Target, interferon a3-like from Simochromis diagramma: MPLQDEDKLAFIVQILEEVAALFEEHRSSAPWEENTVENFLNIVNKQAEELRSCIGSHSYTTQKVQRRTEMYFKRLSNEILKKNGYSAEAWETIRNITKDHLSQCGFLVNSLGNAH

Starting nanobody (each chain numbered sequentially): QVQLQESGGGLVQPGGSLRLSCAASGFTSHLKNVGWFRQAPGKEREFVAASSSSVGSTNYADSVKGRFTISTDNAKNTVYLQMNSLNSGDTAVYYCAATFRYYDLMDLAENYSYWGQGTQVTVSS

The two are predicted to dock like this:
């Protein structure tokens, strides 16, 4: 069964929040200028806030799903950034993975925008 | 690095009041959920109060409703806990907790990524 529209929105919000947390927690090691990271964080956080307002104060994902997603992003930081010494190459890998997740979020939002 | 530092604890008589502060620093994003937990000697850590900026809501443990008020000053990145009508059951170490993630279950300690070192509140008869 596909997720309900509000469940999909809640999952997208969590992904945006996890991406923001990943970059915030490790930003001192990132190879990009501080302003670049700050602008990216502002964009992602604003999108998460706007989508959250559409689904109200209640999350439609279970605590278990939220925890599983959080652990996935912790593994990204540990297995890619920490194990590779926070190198620019490791950060480029994180950037590519993150870009793919954000692209998937955009696809899901577009599918919700179709009125059938 | 994200750092949380509590202050304002101390010794107070029953019926008295205290205001705890938690200064947060080391980040540029804003915190989504912030909260207070406490641990009395020999007991498990328990939820006290939390606030979410994402949805503009607050949550309180039943034992403190009507007596405690959580608030924030976003300009100072500071979280407060106003504690009124204190009794001996409120004696504990109080911890500030925060996260960049929104969770609707704000009373679960595992939903908070950052923790302060704690401040002692003692209510003596």
């Amino acid at each position: 069964m596909p997720l309900q529209d509000e469940d999909k929105l809640a999952f997208i919000v969590q992904i945006l929040e996890e991406v923001a947390a990943l970059f915030e927690e490790h930003r001192s090691s990132a190879p990009w200028e501080e302003n670049t990271v700050e602008n990216f964080l502002n964009i992602v956080n604003k999108q998460a806030e706007e989508l959250r307002s559409c689904i109200g104060s209640h999350s439609y994902t279970t605590q278990k799903v939220q925890r599983r997603t959080e652990m996935y992003f912790k593994r990204l930081s540990n297995e890619i950034l920490k194990k590779n010494g926070y190198s620019a190459e490791a950060w480029e890998t994180i950037r590519n993975i993150t870009k793919d997740h954000l692209s998937q979020c955009g696809f899901l939002v577009n599918s919700l925008g179709n009125a059938h | 690095q994200v750092q949380l530092q509590e202050s304002g604890g101390g010794l107070v008589q029953p019926g008295g009041s205290l205001r705890l502060s938690c200064a947060a620093s080391g980040f540029t994003s804003h915190l989504k959920n912030v909260g207070w937990f406490r641990q009395a000697p020999g007991k498990e850590r328990e939820f006290v109060a939390a606030s979410s900026s994402s949805v503009g809501s607050t949550n309180y443990a039943d034992s403190v409703k009507g007596r405690f008020t959580i608030s924030t000053d976003n300009a100072k990145n500071t979280v407060y806990l106003q504690m009124n009508s204190l009794n001996s059951g409120d004696t504990a170490v109080y911890y500030c907790a925060a996260t960049f993630r929104y969770y609707d279950l704000m009373d679960l300690a595992e939903n908070y990524s950052y923790w302060g070192q704690g401040t002692q509140v003692t209510v003596s008869s």

Every structure and binding outcome here was predicted from a modelled interface, not measured.

## Mutant 1

The binder received S to Y at position 29, F to W at 100, Y to W at 102 and Y to E at 114. It was predicted to bind worse than the starting design, which remained the reference. Binder S29 and F100 had contacted target E24, binder Y102 had rested against target R52, and binder Y114 had grazed target E25. The mutant could not be placed reliably, and no single mutation could be blamed.

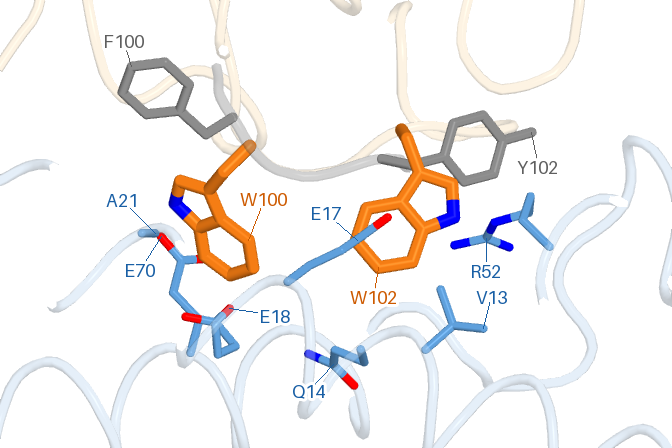
Y to W at 102 and F to W at 100, overlaid on the reference pose near target E17, A21 and R52, with old side chains gray, new ones orange and target residues blue. Here and below, any dashes link polar atoms that lie close in one sampled model; the text counts only contacts that most of the models share.

## Mutant 2

S to D at position 29 sharply decreased predicted affinity. This CDR1 serine had hydrogen-bonded to target E24 and N45. No dependable pose emerged with aspartate, whose negative charge probably repelled E24.

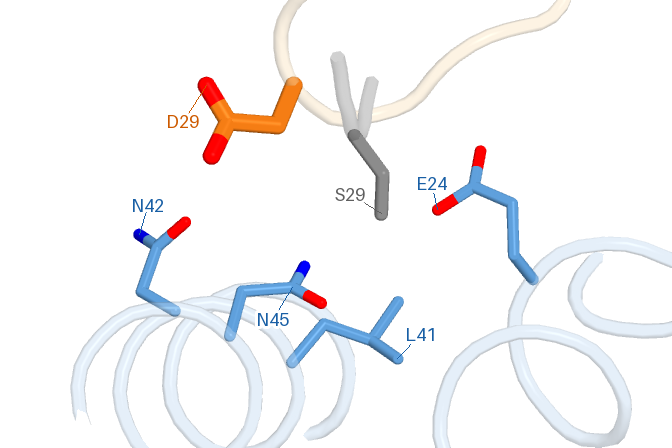
S to D at 29, with target E24, N42 and N45.

## Mutant 3

With Y to R at position 114, in CDR3, the nanobody was predicted to bind worse. The tyrosine had only brushed target E25, yet the pose became uncertain. The contacts did not explain the loss.

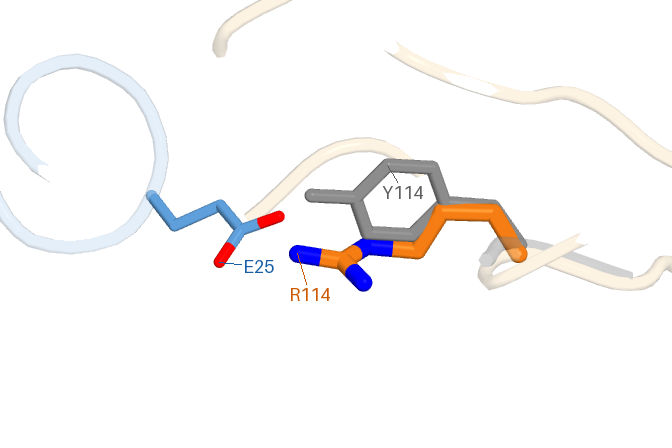
Y to R at 114, overlaid on the reference pose beside target E25.

## Mutant 4

R to M at position 101 greatly decreased predicted affinity. This CDR3 arginine had formed salt bridges with target E18 and E25. Uncharged methionine could make neither, a likely reason that no convincing complex emerged.

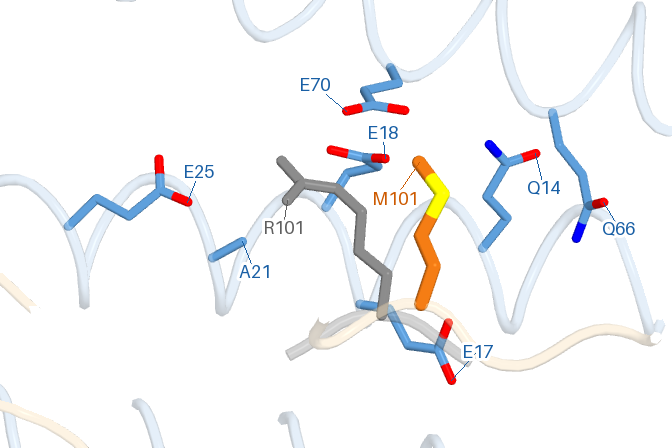
R to M at 101, overlaid on the reference pose near target E18, A21 and E25.

## Mutant 5

Predicted affinity decreased with Y to F at position 102. The tyrosine had lain against target R52, and removing its hydroxyl left the pose unresolved. A polar group may have mattered here, although the contacts did not show why.

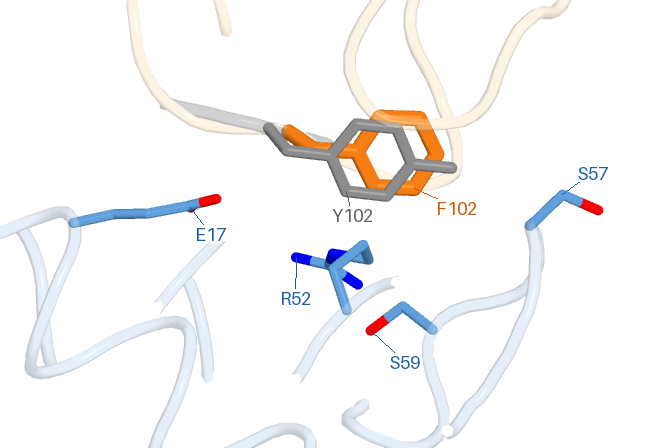
Y to F at 102, overlaid on the reference pose near target E17 and R52.

## Mutant 6

F to W at position 27 increased predicted affinity, and this mutant became the reference. Phenylalanine had leaned on target E24, whereas the larger tryptophan lay against target R27 and S28 and hydrogen-bonded to E34. Its ring NH, absent from phenylalanine, plausibly helped. Elsewhere in CDR1, H30 gained hydrogen bonds to target N42 and N45. Binder T28 and S29 lost their backbone bonds to target E24, and T28 its bond to target R27.

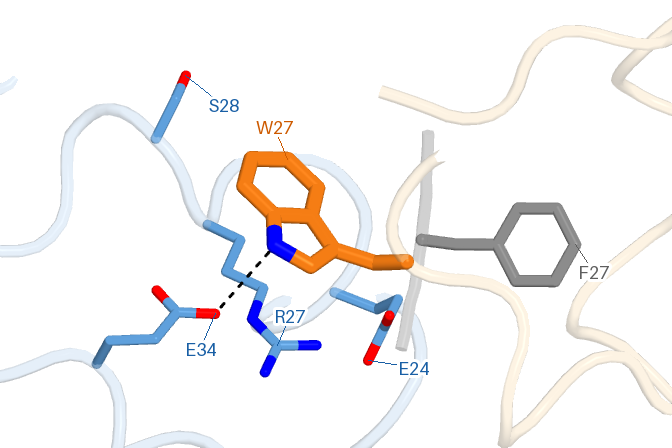
F to W at 27, with target E24, R27, S28 and E34.

## Mutant 7

D to E at position 104 left predicted affinity about unchanged and was not kept. The longer CDR3 acid skimmed target S57 and Y60 instead of Q63, remaining peripheral. Binder Y102 gained contact with target Y60 without evident benefit.

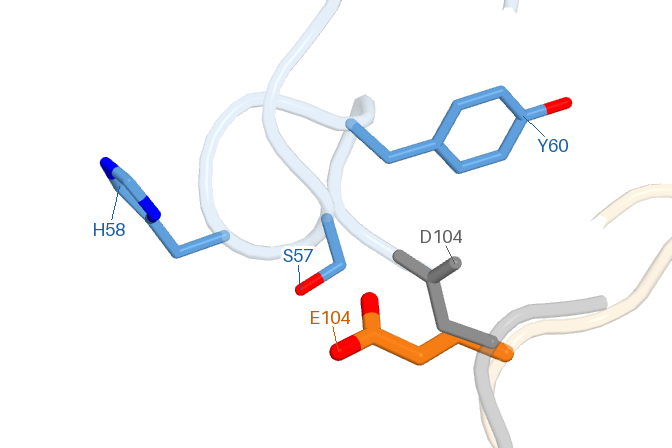
D to E at 104, with target S57, H58 and Y60.

## Mutant 8

The mutant with D to W at position 104 was predicted to bind far worse. Aspartate had scarcely reached target Q63, so lost contacts did not explain the unreliable pose. Perhaps the loop could not accommodate a bulky, uncharged ring.

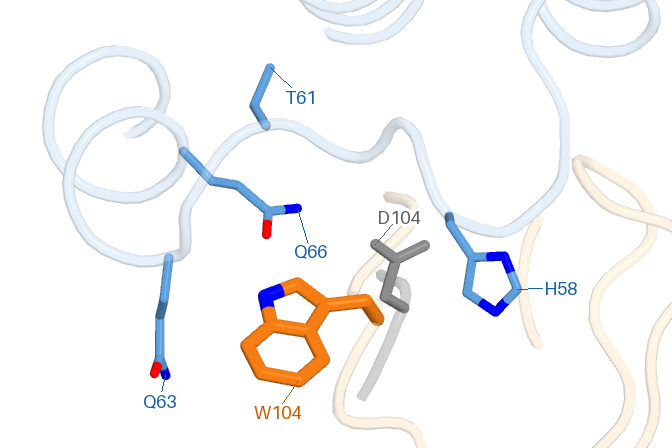
D to W at 104, with target H58, Q63 and Q66.

## Mutant 9

A large decrease in predicted affinity followed F to V at position 100. The CDR3 phenylalanine had covered target A21 and E24. Short, branched valine probably could not reach across that helix surface, and the model found no trustworthy placement.

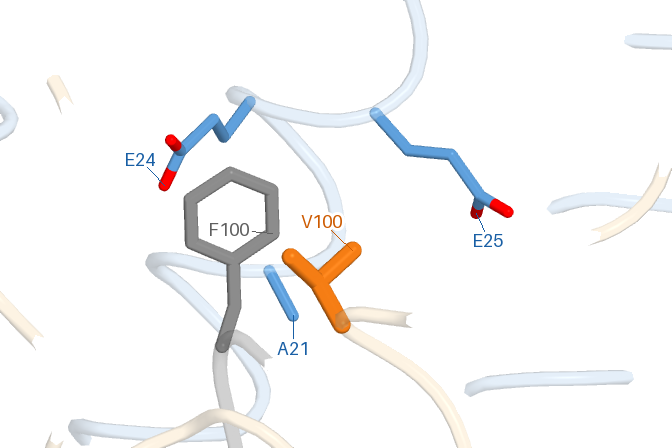
F to V at 100, with target A21, E24 and E25.

## Mutant 10

Together, F to Y at position 100 and D to E at 104 increased predicted affinity, and both entered the reference. Binder Y100 stayed against target E24 but no longer A21, while binder E104 grazed target H58 and S59. Since E104 alone had been neutral, tyrosine probably supplied the gain. A more polar ring may have suited the acidic surroundings, though no new hydrogen bond appeared.

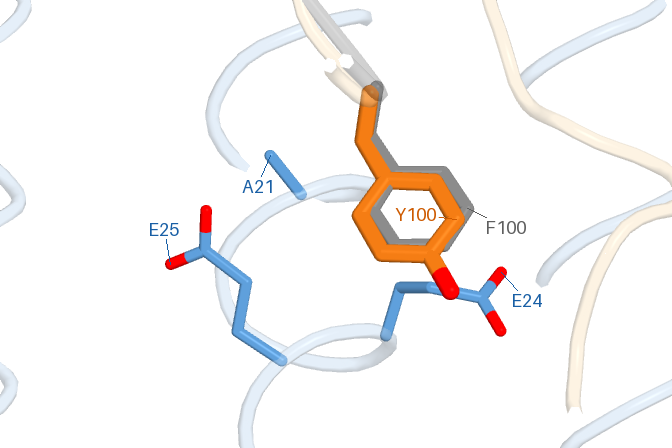
F to Y at 100, with target A21, E24 and E25.

## Mutant 11

Y to Q at position 103 decreased predicted affinity. Glutamine preserved the hydrogen bond to target E70 but lost the packing against target Q66, and binder Y102 lost its backbone bond to that same residue. The ring apparently helped seat CDR3.

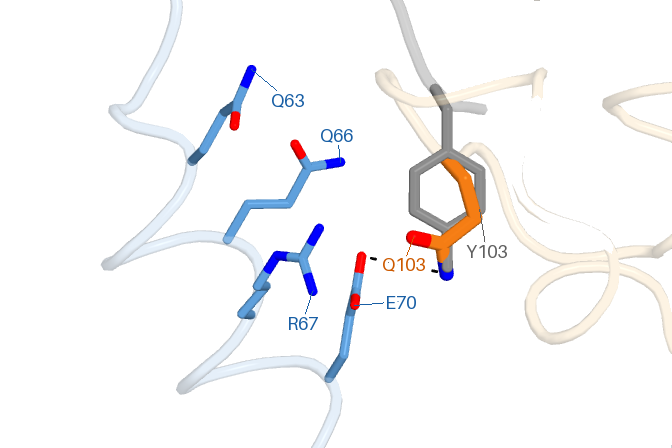
Y to Q at 103, with target Q66 and E70.

## Mutant 12

After R to K at position 101, the nanobody was predicted to bind worse. Arginine had bridged target E18 and E25, whereas lysine paired with E18 and E70. Positive charge alone seemed insufficient, and arginine's longer, forked side chain probably spanned the site better.

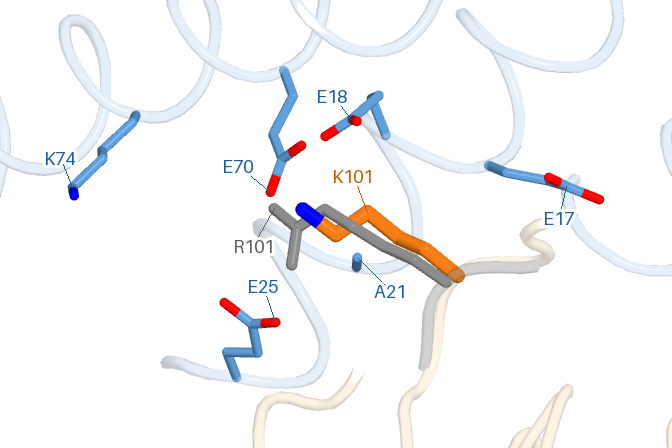
R to K at 101, with target E18, E25 and E70.

## Mutant 13

Combining S to F at position 54, Y to F at 100, Y to S at 102 and Y to T at 103 greatly decreased predicted affinity. S54 in CDR2 had only brushed target E17 and R52, but the tyrosines had engaged target E24, R52, Q66 and E70. No reliable pose remained, and the mutations' effects could not be separated.

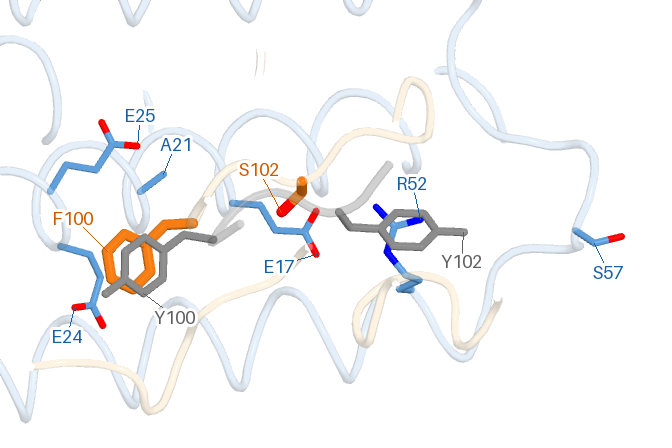
Y to S at 102 and Y to F at 100, with target E17, E24 and R52.

## Mutant 14

Y to S at position 102 increased predicted affinity and was carried forward. Tyrosine had rested on target R52, with a backbone bond to Q66. Serine instead hydrogen-bonded to target E17 and R52, its backbone also bonding to E17. A small hydroxyl side chain seemed to fit this charged pair better. Binder W27 gained packing against target E24, and binder E104 against target Y60, while binder R101 lost its packing against target A21. Serine alone therefore did not account for mutant 13's decline.

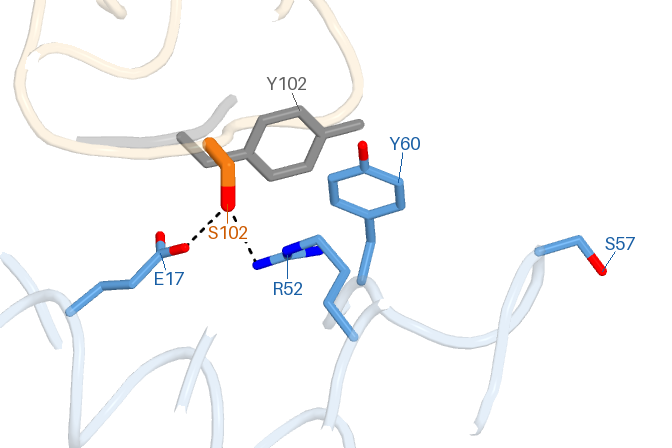
Y to S at 102, with target E17, R52 and Y60.

## Mutant 15

This mutant carried K to R at position 32, R to W at 101, Y to F at 103 and L to A at 108, and was predicted to bind far worse. Binder K32 had hydrogen-bonded to target N45, and binder L108 had grazed target Q63. The other mutations removed the charge that paired with target E18 and E25 and the hydroxyl available to E70. Those losses were plausible causes, but the pose was uncertain and neither was isolated here.

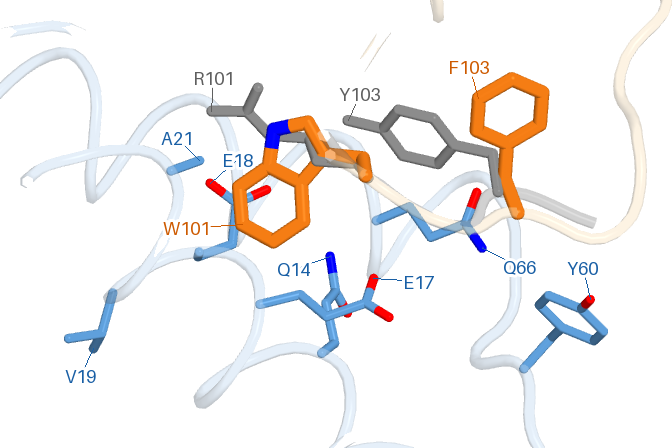
R to W at 101 and Y to F at 103, overlaid on the reference pose near target E18, A21 and Q66.

## Mutant 16

With S to N at position 54, S to H at 102, Y to K at 103 and S to G at 113, predicted affinity decreased steeply. Binder H102 lay against target R52 without serine's hydrogen bonds. Binder K103 formed a salt bridge with target E70 but lost the packing against Q66. Positions 54 and 113 made little or no contact, and binder W27 came away from target E24. New packing by binder R101 and Y114 apparently did not compensate.

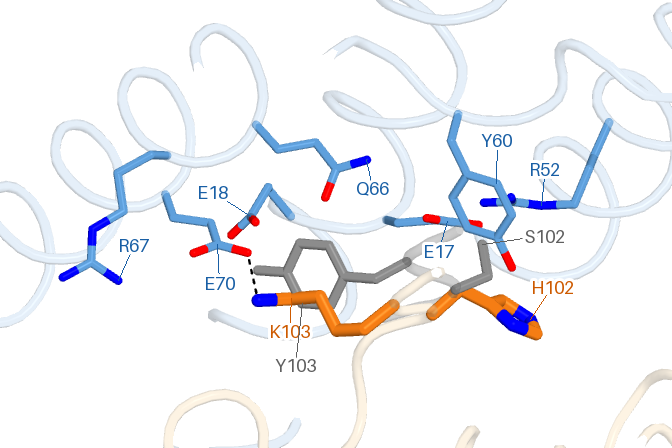
S to H at 102 and Y to K at 103, with target E17, R52, Q66 and E70.

## Mutant 17

S to A at position 54, V to I at 55, S to H at 113 and Y to M at 114 gave a mutant predicted to bind better, which became the reference. Binder I55 rested against target Y60, a suitable hydrophobic partner, whereas valine had met R52. Binder H113 hydrogen-bonded to target E70, whereas serine had only brushed E25. Binder A54 stayed peripheral, M114 made no lasting contact, and R101 lost packing against target E18 but kept its salt bridges. The new contacts may have helped, but no mutation was tested alone.

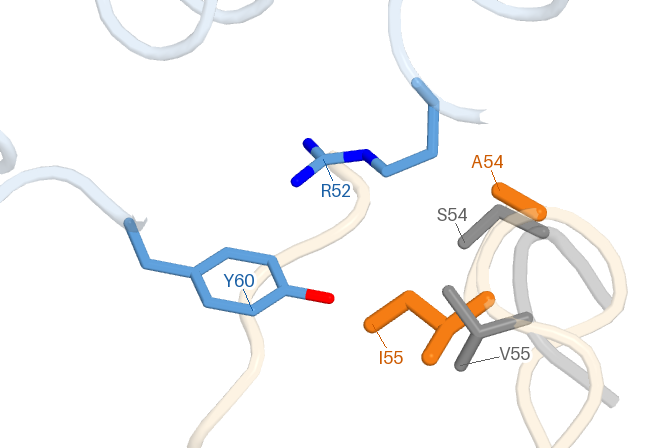
V to I at 55 and S to A at 54, with target R52 and Y60.

## Final design

Mutant 17 was the best overall and was predicted to bind far better than the start. It carried W27, A54, I55, Y100, S102, E104, H113 and M114.

Final sequence: QVQLQESGGGLVQPGGSLRLSCAASGWTSHLKNVGWFRQAPGKEREFVAASSSAIGSTNYADSVKGRFTISTDNAKNTVYLQMNSLNSGDTAVYYCAATYRSYELMDLAENYHMWGQGTQVTVSS

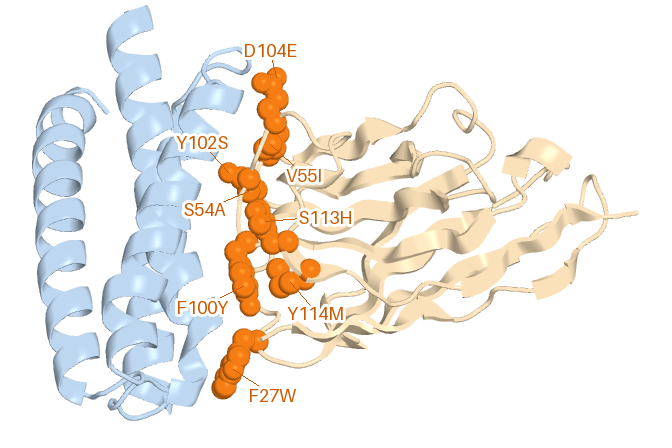
The final complex, with the target pale blue, the binder pale orange and side chains that differ from the start as orange spheres.

## What the predictions favored

The predictions favored a CDR3 that met the target's acidic helices with positive charge and hydrogen-bond donors. That meant arginine at 101 for target E18 and E25, small polar serine at 102 for target E17 and R52, and tyrosines at 100 for target E24 and at 103 for target Q66 and E70. In CDR1 they favored tryptophan at 27, against target E24, R27 and E34.

Around this core, binder H30 and K32 bonded to target N42 and N45 respectively, and binder E110 paired with target R67. Hydrophobic I55 and polar H113 in the binder were supported only as part of a combination.

The predictions disfavored an acid at binder position 29, valine at 100, methionine or even lysine at 101, phenylalanine at 102, glutamine at 103, tryptophan at 104 and arginine at 114. The last two suggested that a position with little target contact was not necessarily free to change.